Target, a bacterial DUF433 domain-containing protein: MNTKGRKPDPPGDWRDRISVDPNVCHGKPCIKGTRIMVSIILDYLSASEPVEEIVRQYPSLTREDIQAAMQYAAWLAHEEEEHPLHSETTV

Starting design, an 87-residue minibinder: PLEESKGFAKKAKNAELSEEEQRRIAYESDYQIGYIMSHVGNDNPLFQELDKLVDEAEKDEENLKEKLKKIADLAEKLLDIIEEKQQ

Structure prediction before any mutation:
């Protein structure tokens, strides 16, 4: 067991499905190939909306896209925990 | 999201918007654009025109008020199409 603070990255599926492009959505994280922001997906989930409602409102989303949004948020939360003053260094 | 997109169009057409309000509304338009794209597809000609206007407004804030009105007009047309399909 390596105890020196290197943690593994989350499973890599979110990196293949999320883009952060300054020329798309004002640089907000979006599902790749779309203009659907991760924040929208997280807002639905935080309001306890079922995944079926998210897909009904955004029919181009897949369950894998929604999973990727959650993985991205989890990754950010871990980075904020370890780098509370400089979160942009990890994104 | 349909009702929020209609509310966006109403705000974007307000003749009395300050420059700060115009920038905020342009930033908020991202929410409507994603909704519209998800329903009509990115190969829809009206969406492609809307997408270009949003990109132009993002990169150059000159005449942002006029750009927002064009964006709102196109968004309304596309929302009407989406609403018709949901009947």
């Amino acid at each position: 067991m390596n105890t020196k603070g290197r943690k593994p990255d989350p499973p890599g599926d979110w990196r293949d499905r999320i883009s952060v492009d300054p020329n798309v959505c004002h640089g907000k994280p979006c599902i790749k190939g779309t203009r659907i922001m991760v924040s929208i997906i997280l807002d639905y989930l935080s309001a306890s909306e079922p995944v079926e409602e998210i897909v009904r409102q955004y029919p181009s989303l897949t369950r894998e896209d929604i999973q990727a949004a959650m993985q991205y948020a989890a990754w950010l939360a871990h980075e904020e925990e370890e780098h509370p003053l400089h979160s942009e260094t990890t994104v | 999201p349909l009702e929020e997109s209609k509310g966006f169009a109403k705000k974007a057409k307000n003749a009395e918007l300050s420059e700060e309000e115009q920038r905020r509304i342009a930033y908020e338009s991202d929410y409507q654009i994603g909704y519209i794209m998800s329903h009509v597809g990115n190969d829809n000609p009206l969406f492609q025109e809307l997408d270009k206007l949003v990109d132009e407004a993002e990169k150059d804030e000159e005449n942002l008020k006029e750009k927002l009105k064009k964006i709102a007009d196109l968004a309304e047309k596309l929302l009407d199409i989406i609403e018709e399909k949901q009947q």

The site consists mostly of target loops, spanning Pro22 to Lys28, Gly33 to Met37 and Tyr58 to Leu61, with Ile40, Gln57 and a few other residues contributed by helices. The binder's second helix lies across this surface and makes most of the contacts, while its third helix reaches target His26 and Arg35. All structures and effects on binding described here are computed, and none has been measured. Mutations are always in the binder, and each candidate is built on and compared with the working design, the best one found up to that point.

M37A, in the second helix, is predicted to bind worse than the starting design. Binder Met37 rests against target Thr34 and Ile36, whereas alanine keeps no stable contact. The salt bridge between binder Asp30 and target Lys28 also disappears. The position appears to need a side chain long enough to reach the loop.

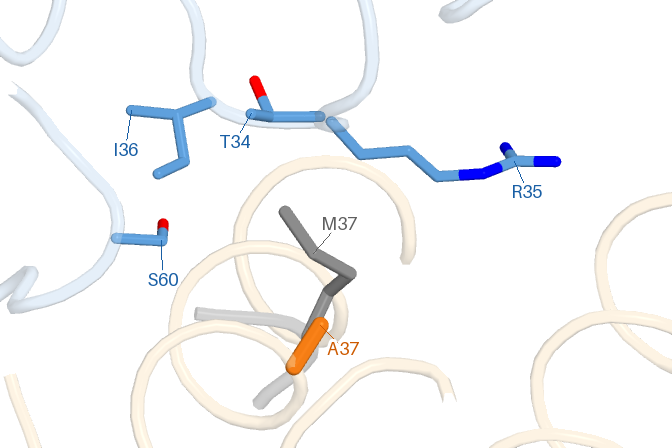
M37A near target Thr34, Arg35, Ile36 and Ser60, with the old side chain in gray, the new one in orange and target residues in blue. The close-ups each come from a single predicted structure, whose polar contacts are dashed; some don't hold up in repeat predictions, and the text doesn't count them.

For H39Y, in the same helix, the prediction is far worse binding. Binder His39 hydrogen-bonds to the backbone of target Gln57 and lies against Pro59. With tyrosine, the complex cannot be modelled reliably, so there are no new contacts to interpret. The longer ring may be unable to place its polar group where the imidazole does.

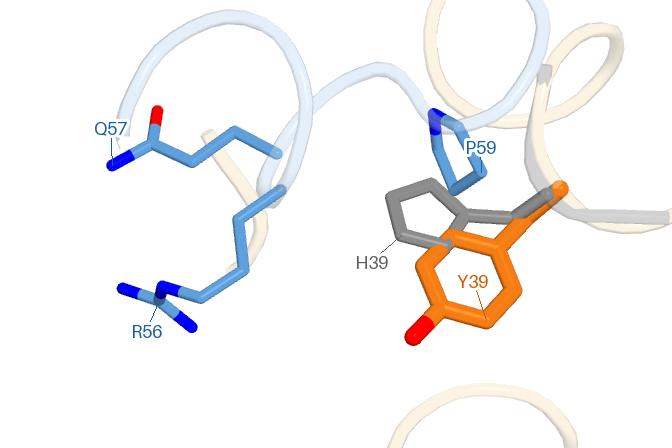
H39Y with target Arg56, Gln57 and Pro59.

A26Y leaves predicted binding about the same. Binder Ala26, on the second helix, only grazes target His26, while tyrosine leans against that residue and hydrogen-bonds to it. The added contact brings no evident benefit, and the starting design remains the working design.

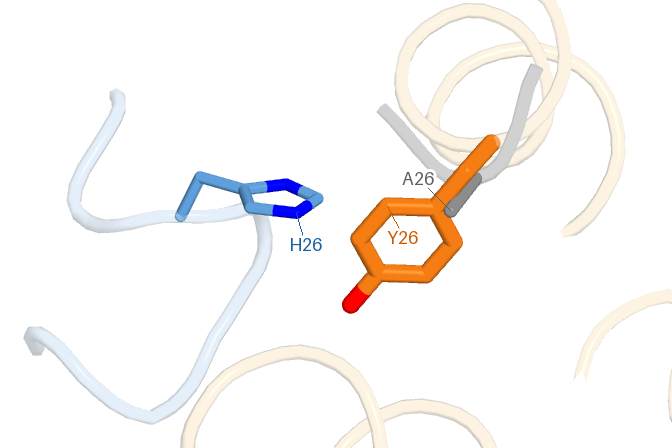
A26Y beside target His26.

Y31K is predicted to bind better. Binder Tyr31, on the second helix, touches target Met37 and Ile40, and lysine keeps only the Ile40 contact. Binder Tyr27 now meets both of those residues and hydrogen-bonds to target Ser39, although binder Pro1 leaves target Gln57 and Asp30 loses its salt bridge to target Lys28. A slimmer, flexible side chain may let the helix settle more comfortably, with its methylene groups still covering the isoleucine. Y31K enters the working design.

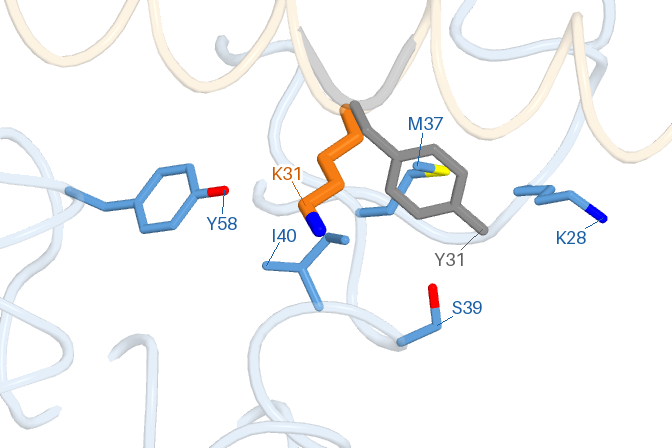
Y31K with target Lys28, Met37, Ser39, Ile40 and Tyr58.

With E58I, in the third helix, the binder is expected to bind worse. In the working design, binder Glu58 makes only glancing contact with target Asn23 and His26. Isoleucine sits against His26, and the pose shifts: binder Tyr27 leaves target Met37, Ser39 and Ile40, while binder Pro1 regains target Gln57 and binder Asp30 pairs with target Arg35. These exchanges do not clearly explain the loss, though a nonpolar group may suit this polar surface poorly.

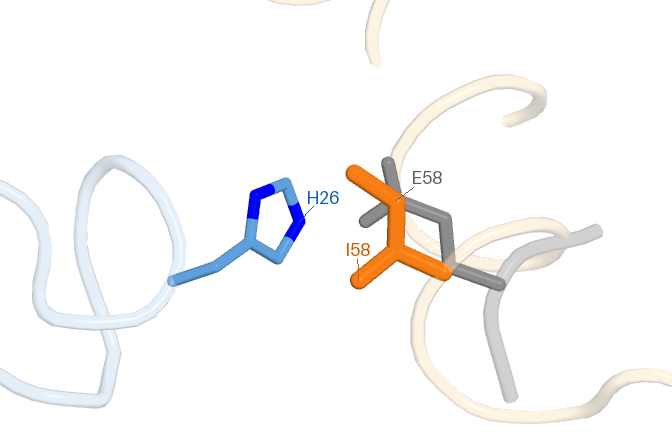
E58I beside target His26, with the old binder superimposed on the new pose.

E58V is also predicted to bind worse. Valine touches target His26 where the glutamate hardly does, and it produces much the same rearrangement as isoleucine. Reducing the size of the branched hydrophobic side chain does not help, which suggests that its character matters more than its bulk. Binder Glu58 is retained.

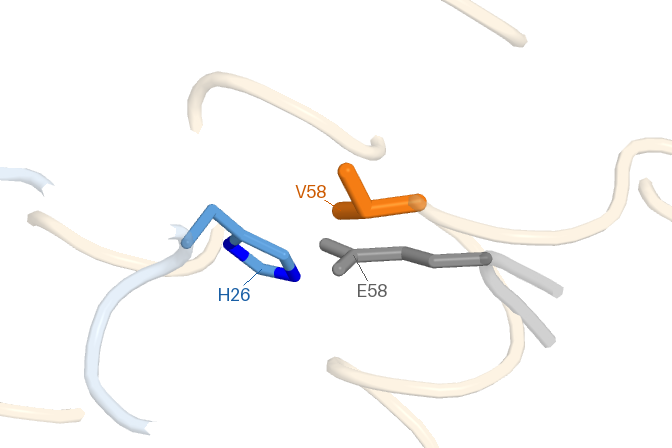
E58V beside target His26, with the old binder overlaid on the new pose.

The M37E candidate is predicted to bind better. Glutamate keeps the methionine's contact with target Thr34 and gives up Ile36, but adds a hydrogen bond to the backbone of target Arg35. Binder Tyr27 moves from target Met37, Ser39 and Ile40 back to His26 and the Lys28 backbone, and binder Asp30 recovers its salt bridge to Lys28. Taken with the alanine result, this suggests that reach is useful here and that a tip able to accept a hydrogen bond is better still. The working design becomes Y31K+M37E.

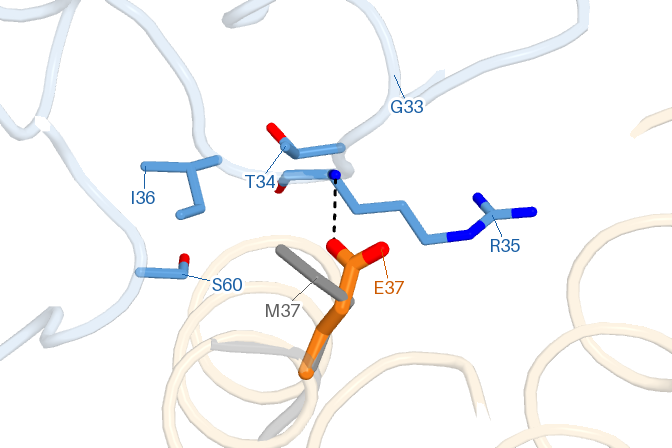
M37E with target Gly33, Thr34, Arg35, Ile36 and Ser60.

On this background, E58Y is predicted to bind far worse. Binder Glu58 is now well engaged, touching target His26, hydrogen-bonding to the backbone of Val24 and Cys25, and forming a salt bridge with Arg35. Tyrosine keeps only the His26 contact. Binder Tyr27 also parts from target His26, and binder Asp30 from target Cys25. An uncharged ring probably cannot replace a carboxylate that serves both a loop backbone and an arginine.

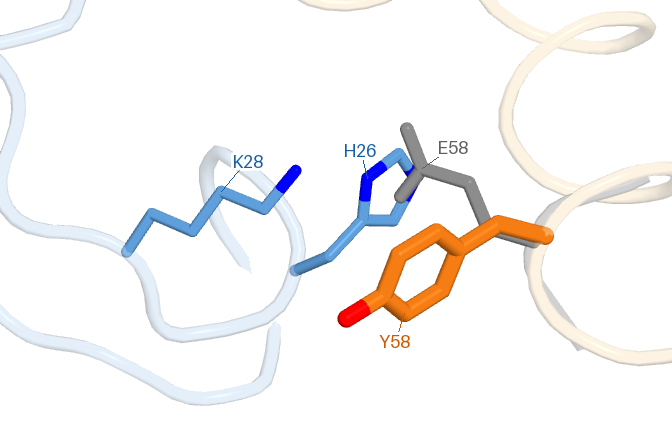
E58Y near target His26 and Lys28, with the old binder superimposed on the new pose.

D30M, in the second helix, gives far worse predicted binding. Binder Asp30 lies against target Cys25 and Met37, hydrogen-bonds to His26 and pairs with Lys28. Methionine touches Cys25, Lys28 and Met37 but makes neither polar interaction. Binder Tyr27 loses its hold on target His26 and the Lys28 backbone, and binder Glu58 loses its salt bridge to target Arg35. The aspartate seems to set the position of its neighbours as well as supplying charge.

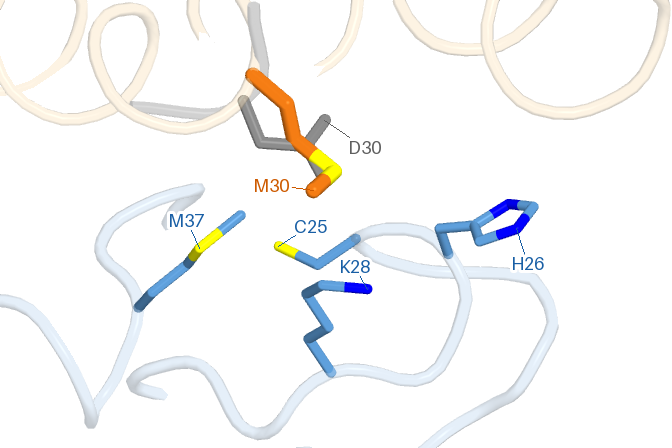
D30M among target Cys25, His26, Lys28 and Met37.

The model predicts better binding for D55S, in the third helix. Binder Asp55 forms a salt bridge with target Arg35 in the starting design, but in the working design it only brushes Arg35 and Asn23. Serine makes a hydrogen bond to Arg35. With binder Asp51 and Glu58 already nearby, a small neutral hydroxyl may serve the arginine better than another acid, which would crowd like charges together. The mutation is carried forward, giving Y31K+M37E+D55S.

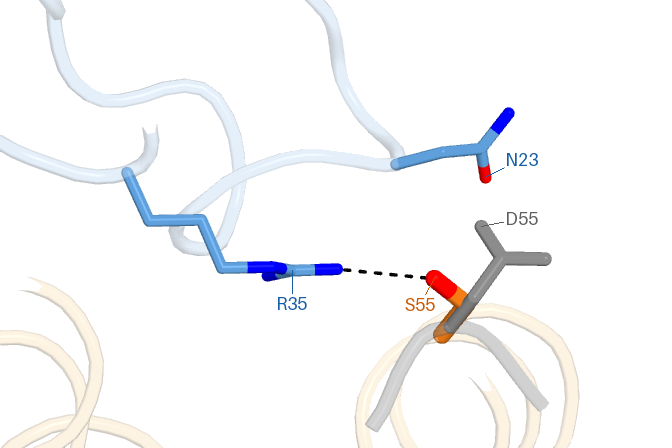
D55S with target Asn23 and Arg35.

D30Y is predicted to bind far worse. Tyrosine touches only target His26, forfeiting the aspartate's hydrogen bond to that residue, its salt bridge to Lys28 and its contacts with Cys25 and Met37. The backbone hydrogen bond from binder Tyr27 to target Lys28 breaks, and binder Lys59 leaves target Asn23. As with methionine, a larger uncharged side chain appears unable to do the work of the short acid.

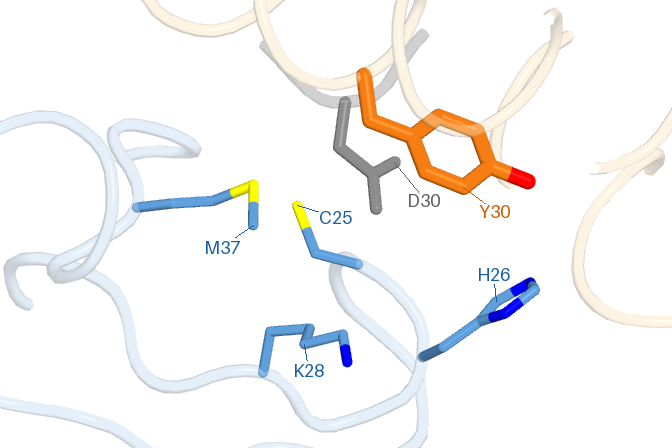
D30Y among target Cys25, His26, Lys28 and Met37.

Binding is also predicted to be far worse with G34F. Binder Gly34, on the second helix, faces target Arg35, Ile36 and Tyr58 while scarcely touching them. Phenylalanine yields no trustworthy model of the complex. The likely reason is that the helix passes too close to the target here to leave room for a ring.

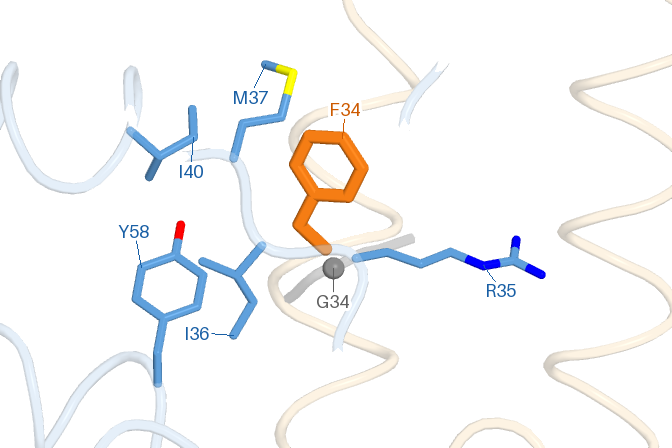
G34F with target Arg35, Ile36, Met37, Ile40 and Tyr58.

Y27F makes essentially no difference to predicted binding. Like the tyrosine, phenylalanine rests on target His26 and Lys28 and keeps the backbone hydrogen bond to Lys28. The hydroxyl therefore seems dispensable in this pose. The working design keeps Tyr27.

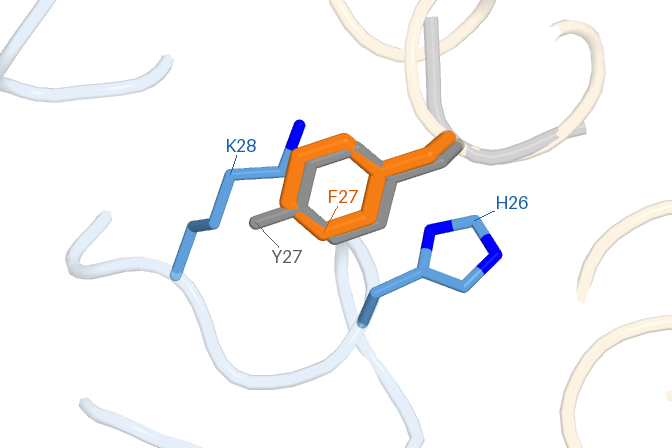
Y27F beside target His26 and Lys28.

E37A is expected to bind worse. Alanine loses both the glutamate's contact with target Thr34 and its hydrogen bond to the Arg35 backbone. A new hydrogen bond from binder Asn42 to the backbone of target Gly33 evidently does not compensate. The result agrees with M37A, and binder Glu37 stays.

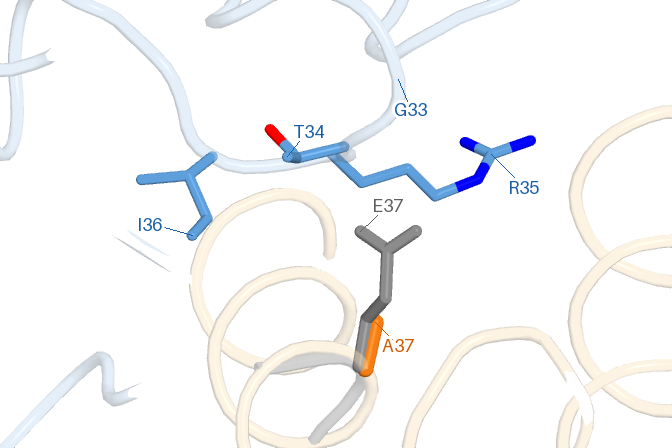
E37A with target Gly33, Thr34, Arg35 and Ile36.

S38N, in the second helix, is predicted to bind far worse. Binder Ser38 lies against target Tyr58 and hydrogen-bonds to the backbone of Tyr58 and Ser60, as well as to the Ser60 side chain. Asparagine touches Ile36, Tyr58 and Ser60 and still bonds to the Ser60 backbone, but the bonds to the Tyr58 backbone and the Ser60 side chain are gone. The loop appears to fit a small hydroxyl closely, so the amide's wider contact is a poor exchange.

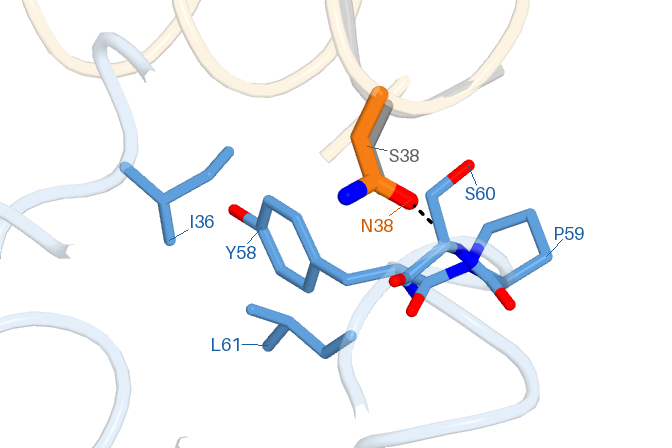
S38N with target Ile36, Tyr58, Pro59, Ser60 and Leu61.

When D30M is made in the working design that includes Ser55, it is predicted to bind worse, though by less than before. Methionine touches target Cys25, His26, Lys28 and Met37, again without the aspartate's hydrogen bond or salt bridge. Binder Tyr27 swings from target His26 and the Lys28 backbone to Met37, Ser39 and Ile40, and binder Pro1 leaves target Gln57. The alternative Tyr27 contacts may soften the loss, but the mutation is not kept.

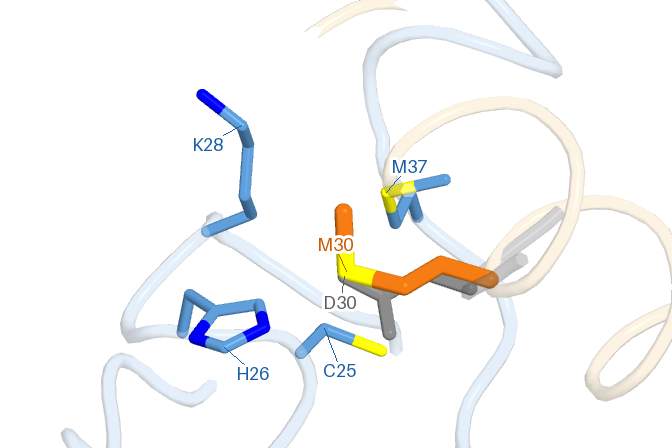
D30M in the Ser55 design, among target Cys25, His26, Lys28 and Met37.

The best design overall is Y31K+M37E+D55S, which has a confidently modelled interface and is predicted to bind far better than the starting design.

Final sequence: PLEESKGFAKKAKNAELSEEEQRRIAYESDKQIGYIESHVGNDNPLFQELDKLVSEAEKDEENLKEKLKKIADLAEKLLDIIEEKQQ

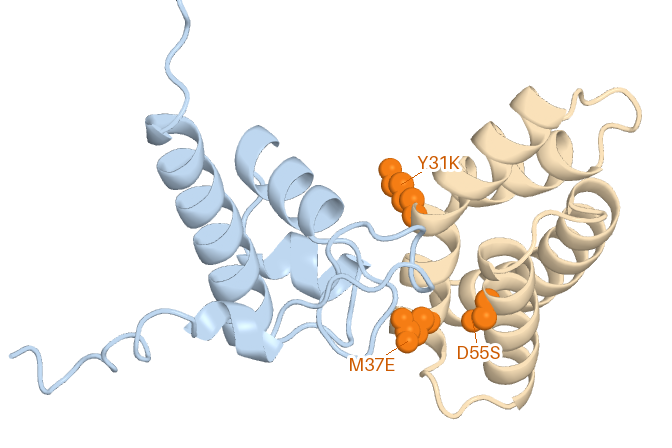
The final complex, with the target in pale blue, the binder in pale orange and the side chains that differ from the start as orange spheres.

For this target, the predictions favor a helix that lies close to the loops and meets them with well-placed polar groups. Binder Asp30 supplies a short acid for target His26 and Lys28, while binder Ser38 and His39 hydrogen-bond to the target backbone between Gln57 and Ser60. Binder position 37 does best with a long acid that reaches the backbone of target Arg35. From the third helix, binder Asp51 and Glu58 pair with that arginine, and serine is preferred to aspartate at position 55. Against target Ile40, lysine is favored over tyrosine at binder position 31. Either tyrosine or phenylalanine serves at position 27, and position 26 accepts a ring without gain.

The predictions argue against bulky substitutions at binder positions 34 and 39, enlarging Ser38, trimming position 37 to alanine, and replacing Asp30 or Glu58 with hydrophobic or aromatic residues. Across these candidates, extra nonpolar contact does not make up for losing a well-placed hydrogen bond or salt bridge.